# Editing a nanobody against TorD

The target is TorD, a cytoplasmic chaperone from Bacillaceae. The site combines helices with neighboring loops and presents a mix of nonpolar, polar and charged side chains.

Target sequence, possibly a single domain: MQMIDQKVDTQLDTEQIEIHMARKSFYQLFHLLLSKPFTLETYKEIQEGGNIEGLLDLDQGGKLLYDFFKSEHIEESLQLARDDYFRLFIGPYSLPAPPWESVYRGKEHALFDFPTFEVRQLFQQFGLEIEKKPNQHVEAEDHIAFELEFMILLIEKTLQEKNEKTRRTLLMGQKDMVDKHLALWMPQFTGDIKNNASSTLFLGIADLLDGFIKFDSQVLNELLS

Starting nanobody (VHH), 119 residues: EVQLLESGGGEVQPGGSLRLSCAASGFTFSSYDMSWYRQAPGKQREWVSHIDDDGEIYYAESVKGRFTISRDNAKNTLYLQMSSLRAEDTAVYYCARFRSSIVMTIDVWGQGTLVTVKP

This is the structural model for those sequences.
Amino acid sequence: MQMIDQKVDTQLDTEQIEIHMARKSFYQLFHLLLSKPFTLETYKEIQEGGNIEGLLDLDQGGKLLYDFFKSEHIEESLQLARDDYFRLFIGPYSLPAPPWESVYRGKEHALFDFPTFEVRQLFQQFGLEIEKKPNQHVEAEDHIAFELEFMILLIEKTLQEKNEKTRRTLLMGQKDMVDKHLALWMPQFTGDIKNNASSTLFLGIADLLDGFIKFDSQVLNELLS
Amino acid sequence: EVQLLESGGGEVQPGGSLRLSCAASGFTFSSYDMSWYRQAPGKQREWVSHIDDDGEIYYAESVKGRFTISRDNAKNTLYLQMSSLRAEDTAVYYCARFRSSIVMTIDVWGQGTLVTVKP
């Protein structure tokens, strides 16, 4: 990493570190739950992470997630969550809850419209690009998994960055992703999930995710003020 | 040039068995996640089973224990072994290829093969 001309470094205080760690934990949770079909391994990782009790204090979505992770019928609950994942995000023809920003905001409701390219430019601004596998078609950067991963990576960089000017630039990138992208389609995406999901996992995600994005927009406004 | 061709459908009595095949061509089969879907008359197409390029296997609850998905990468073929068939399994069965394992998007469909379970 190249040094910036300004040599003044400031450390985040304890409260600031706790805020960023909490923000990162929520983005990691949503990324984990929305990027792959839900498994017993994932269930145990979240259970062993130790913060399930805090879900009860958040909102209706938090209670639904708590109920999912405390279910006495784990195998049945997991199967319902897997069925929802494949039906909501992987179905034929038009998807019940398409997981790309461009489907909601683009002129033609299709991939590779202006939101895809805006997200790509934002990735490039921070030296990020999607890892390509051989013999694969181009990925759309505005998929929920990639937008969430961008937030996780920039929060991690913010926690490690000592230069205040560089840290502020990282926060501005996070605000751009939240305000100019995530917040503009989360109400519709989570509404589609809520209207079509059967599992308490995805009903809970739908309620909690939209509220969290709105909350994080305000957190970022305060951090940048 | 990417193609998926299903075969093996037909009529069967309840409790019977069928084996569906999906012949793949025009791509490196072993590098792609694959699924079976089905569409019953008057209903939306629904997921049946999925196999990752790493070999992890998933089933819809309605077919778990009765259907077995497998792949033969040397023959570029996806299989669905169906047993204990029921009337509600009557459907056109489709083979599907996924674009990426990280972003689970179907980008190729087969033409389908009809399975009829007579009452």

All structures and outcomes here are computed predictions, not measurements. Numbering runs sequentially along each chain and follows no antibody scheme. Edits are always in the nanobody, and each design is built on and compared with the template, meaning the best design so far.

## CDR3 and CDR1

Is the R99L design predicted to bind TorD more or less tightly than the starting template?

More tightly, so R99L enters the template. In CDR3, the original arginine rests against target H137, whereas leucine lies against target E139. Losing a positive charge near a glutamate might seem costly, but a compact nonpolar side chain may fit better along the carbon portions of this polar loop.

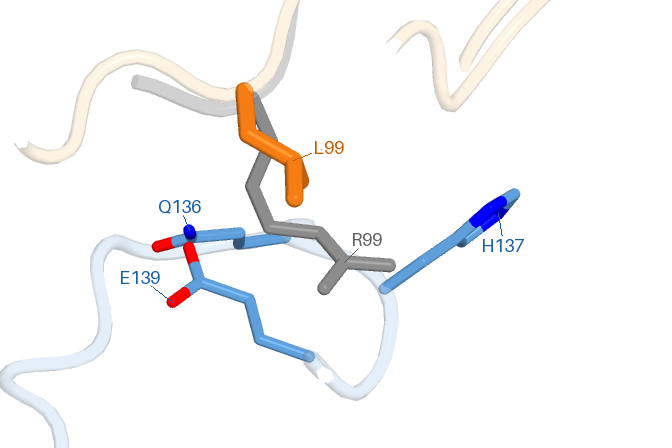
R99L is shown near target Q136, H137 and E139, with the old binder overlaid on the new pose, the old side chain gray, the new one orange and target residues blue. Dashes in these pictures mark polar contacts in a single prediction; a bond that most other predictions lack is treated as absent in the text.

Assume S31R and S100R are introduced together. Is binding predicted to drop?

Yes, sharply, and the template stands. The serines at CDR1 position 31 and CDR3 position 100 only graze target K133 and Q136, respectively. With both arginines, the nanobody cannot be placed reliably. Added bulk and positive charge near a target lysine could be responsible, but neither edit is tested alone.

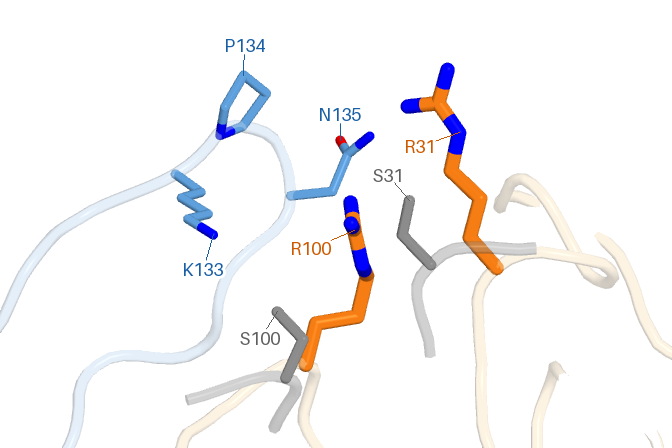
S100R and S31R are shown with target K133, P134 and N135.

If we introduce D33W, should we expect the binder to improve?

No, expect a decline, so the aspartate stays. This CDR1 residue has no consistent partner on TorD, and tryptophan merely brushes target K36. The edit apparently gives up a charge for a large ring that finds little surface to cover.

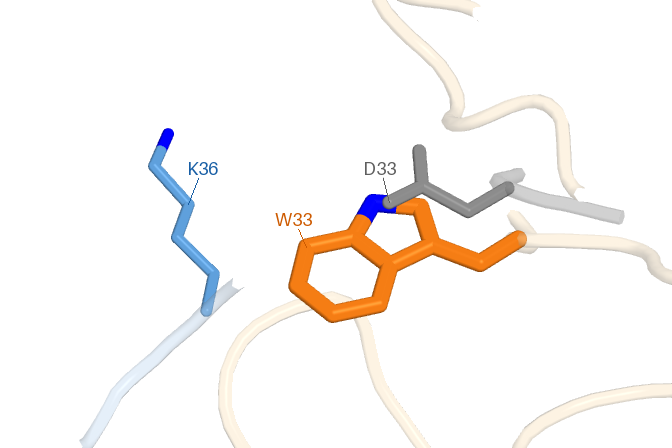
D33W is shown with target K36.

## CDR2 and the other binding loops

Does Y59N together with S100W improve, impair or maintain predicted binding?

It likely impairs binding severely, and neither edit is kept. In the template, Y59 in CDR2 makes a backbone hydrogen bond to target Q79, while binder S100 lightly touches target Q136. The edited nanobody has no dependable pose. A backbone bond does not require tyrosine, so the old contacts leave the cause unclear.

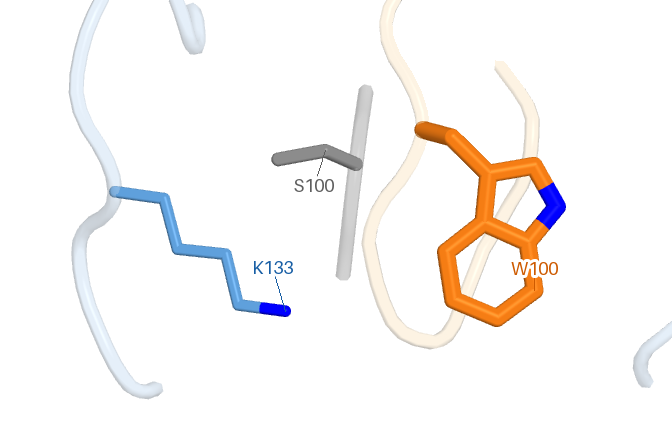
S100W is shown with target K133.

Where does the prediction place H50Y with S101Y: stronger binder, weaker binder or no change?

Essentially no change, and the template is retained. Either ring at CDR2 position 50 sits against target F86. At CDR3 position 101, serine has no regular contact, while tyrosine reaches target K133. Meanwhile, binder Y58 loses its contact with target F86, so gain and loss may offset each other.

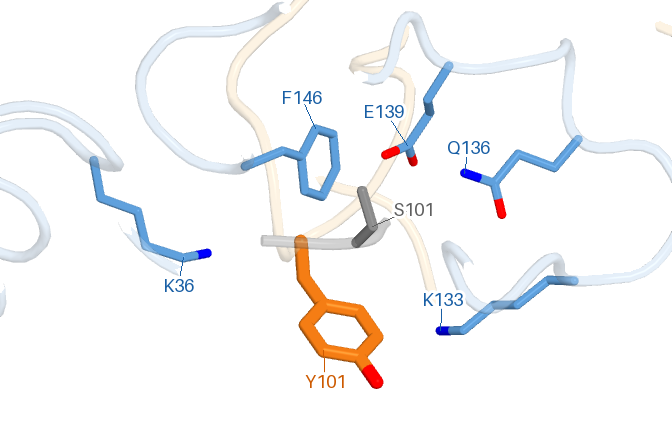
S101Y is shown with target K36, K133, Q136, E139 and F146.

## The middle of CDR3 and CDR1

Which better describes the design carrying D33F and I102T: a stronger predicted binder than the template, or a weaker one?

Neither, as it is modelled to bind about equally, and the edits are set aside. Phenylalanine at position 33 finds no lasting contact, just like the aspartate. Threonine at 102 leans on target F146 as isoleucine does, suggesting that this contact does not need a fully nonpolar partner.

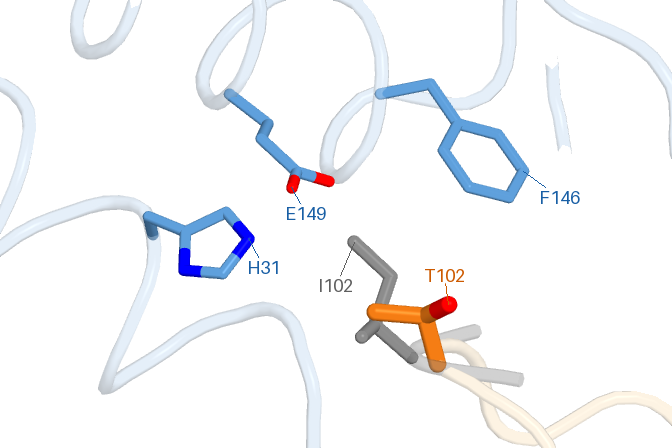
I102T is shown with target H31, F146 and E149.

Is the M104N design expected to hold TorD more or less tightly than the template?

Far less tightly, so methionine remains. It nestles among target K36, P37, Y85, F86 and I90, a largely nonpolar patch suited to a long, flexible side chain. Asparagine leaves the nanobody without a trustworthy placement. Being shorter and polar, it probably cannot fill the space or repay the cost of shedding its water.

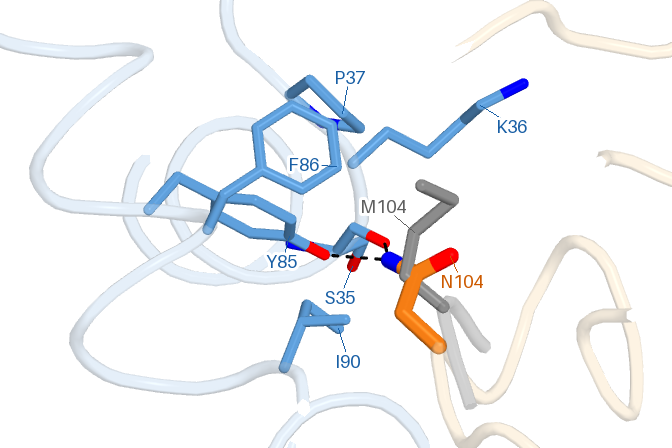
M104N is shown with target S35, K36, P37, Y85, F86 and I90.

## Along CDR3 and across to CDR2

Suppose R97K and I102N are introduced. Is binding predicted to fall?

No, it is predicted to rise greatly, and both edits join the template. At the base of CDR3, arginine skims target N135 and H137, while lysine skims N135 and Q136. Asparagine at 102 preserves the contact with target F146.

The new contacts appear elsewhere. Binder V2 meets target N135, binder S100 forms a backbone hydrogen bond to target Q136, and binder D107 settles against that same glutamine. The pair may help the nanobody seat against this target loop, although neither edit can be credited alone.

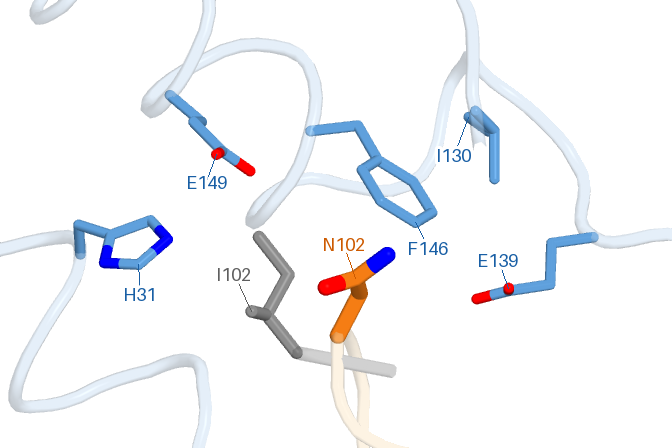
I102N is shown with target H31, I130, E139, F146 and E149.

If we introduce Y58F and S100D, should we expect an improvement?

Yes, improvement is expected, and the template takes both. Phenylalanine in CDR2 keeps tyrosine's contacts with target P37, T39 and R82, so the hydroxyl looks dispensable. At position 100, serine already touches and hydrogen-bonds to target K133 and makes a backbone hydrogen bond to target Q136. Aspartate makes backbone hydrogen bonds to both and adds a salt bridge with K133. That charge pairing is a plausible source of the gain, though the edits are not separated.

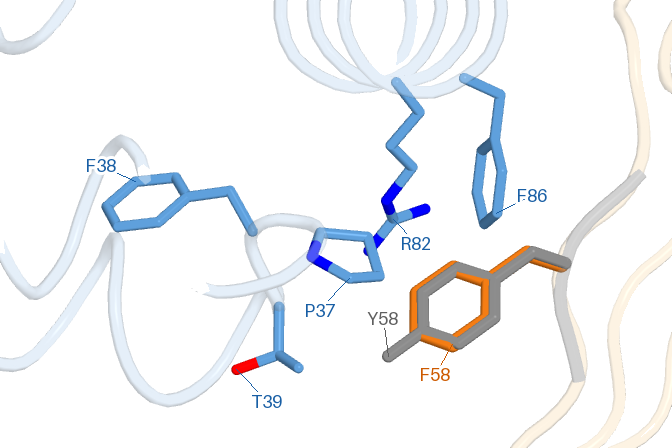
Y58F is shown with target P37, F38, T39, R82 and F86.

Would you estimate that K97S improves, impairs or maintains binding?

It likely impairs binding greatly, so lysine is kept. Lysine only glances off target N135 and Q136, and serine has no persistent contact. The effects spread, however. Binder L99 loses target H137 and E139, binder E61 loses its backbone hydrogen bond to target D83, and binder D100 comes up against the like-charged target E139. Position 97 may therefore matter mainly by holding CDR3 in shape.

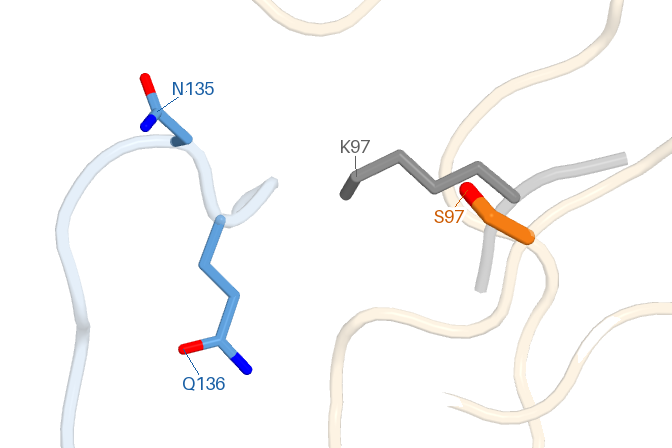
K97S is shown with target N135 and Q136.

## The length of CDR3

Which predicted category fits N102S: stronger binder, weaker binder or no change?

No meaningful change, and the template keeps asparagine. In this template it makes only faint contact with target S35, and serine is similarly loose beside target S35, F146 and E149. Neither seems to carry much of the interface.

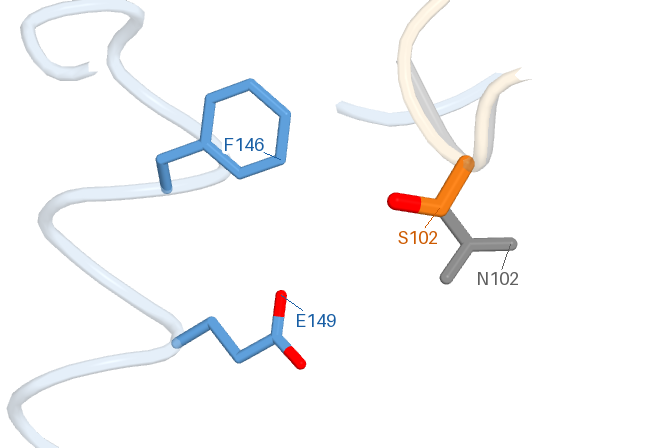
N102S is shown with target F146 and E149.

Is the design with K97H and M104Y modelled as a stronger binder than the template, or a weaker one?

A much weaker one, and it is discarded. Histidine loses lysine's light touch on target N135 and Q136. Tyrosine keeps methionine's contacts with target K36, P37 and F86, but not Y85. Binder F58 parts from target P37, and binder E61 from target Q79 and D83. New contacts, between binder W47 and target D83 and between binder N102 and target F146, do not compensate. A rigid ring at 104 could shift the interface, but the lost lysine may matter just as much.

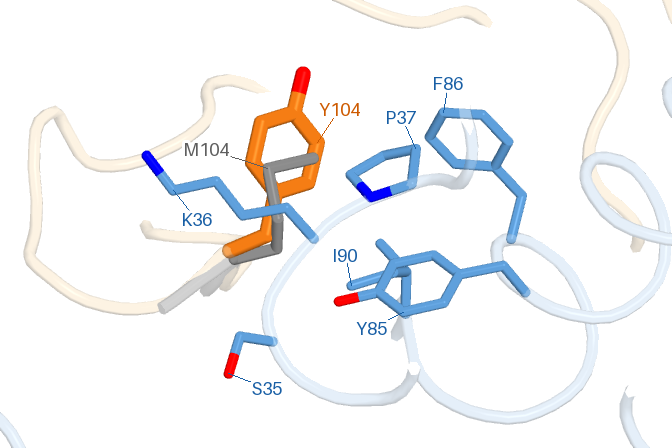
M104Y is shown with target S35, K36, P37, Y85, F86 and I90.

With L99I and D100L, is the nanobody predicted to bind more or less tightly?

Much less tightly, leaving the template unchanged. Leucine at 99 spans target Q136, H137 and E139, whereas isoleucine misses H137. Leucine at 100 still lies against target K133 and keeps the backbone hydrogen bond to Q136, but gives up the salt bridge and backbone bond to K133. Binder E61 also loses target Q79. Both the missing charge and isoleucine's branching near the backbone may contribute.

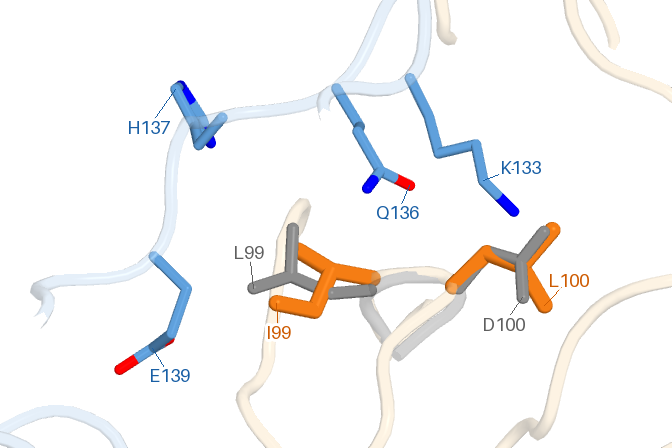
L99I and D100L are shown with target K133, Q136, H137 and E139.

Assume F98W and D100S are made together. Is binding predicted to weaken?

Yes, greatly, and neither edit is adopted. Phenylalanine at 98 contacts target I90, and tryptophan also reaches target F86. Serine at 100 loses the salt bridge and backbone bonds, only grazing target K133 and Q136. Binder M104 trades target P37 and F86 for S35 and H143, binder D107 leaves target Q136, and binder E56 gains target T39. The larger ring may displace methionine while serine loosens the hold on the loop, but their shares are unknown.

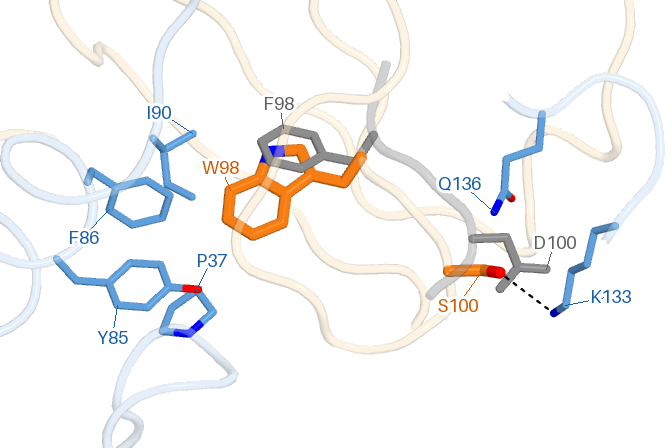
D100S and F98W are shown with target P37, Y85, F86, I90, K133 and Q136.

## The whole interface

The best design carries Y58F, R97K, R99L, S100D and I102N. It is predicted to bind far better than the starting nanobody, with a confidently modelled interface.

Its sequence: EVQLLESGGGEVQPGGSLRLSCAASGFTFSSYDMSWYRQAPGKQREWVSHIDDDGEIFYAESVKGRFTISRDNAKNTLYLQMSSLRAEDTAVYYCAKFLDSNVMTIDVWGQGTLVTVKP

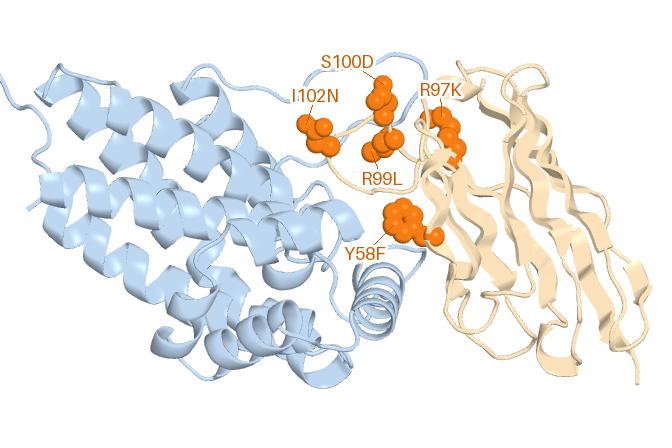
The final complex is shown with TorD pale blue, the nanobody pale orange and side chains that differ from the start as orange spheres.

On TorD's nonpolar surface, the predictions favor flexible methionine at binder position 104, against target P37, Y85 and F86. Around it, binder W47 and H50 meet target F86, binder F98 and I106 meet target I90, and binder V103 meets target F146. Binder F58 supplies a ring against target P37 and R82, while binder Y59, E61 and K64 make polar contacts with the target helix bearing E75, Q79 and D83.

Along the target loop from K133 to E139, the predictions favor leucine at binder position 99, aspartate at 100 to pair with target K133, and lysine at 97, probably as a support for CDR3. Position 102 appears to tolerate small polar side chains.

They disfavor asparagine at 104, serine at 97 and tryptophan at 33. Bulky residues at 100, tryptophan at 98 and tyrosine at 104 also look risky, though each appears only alongside another edit.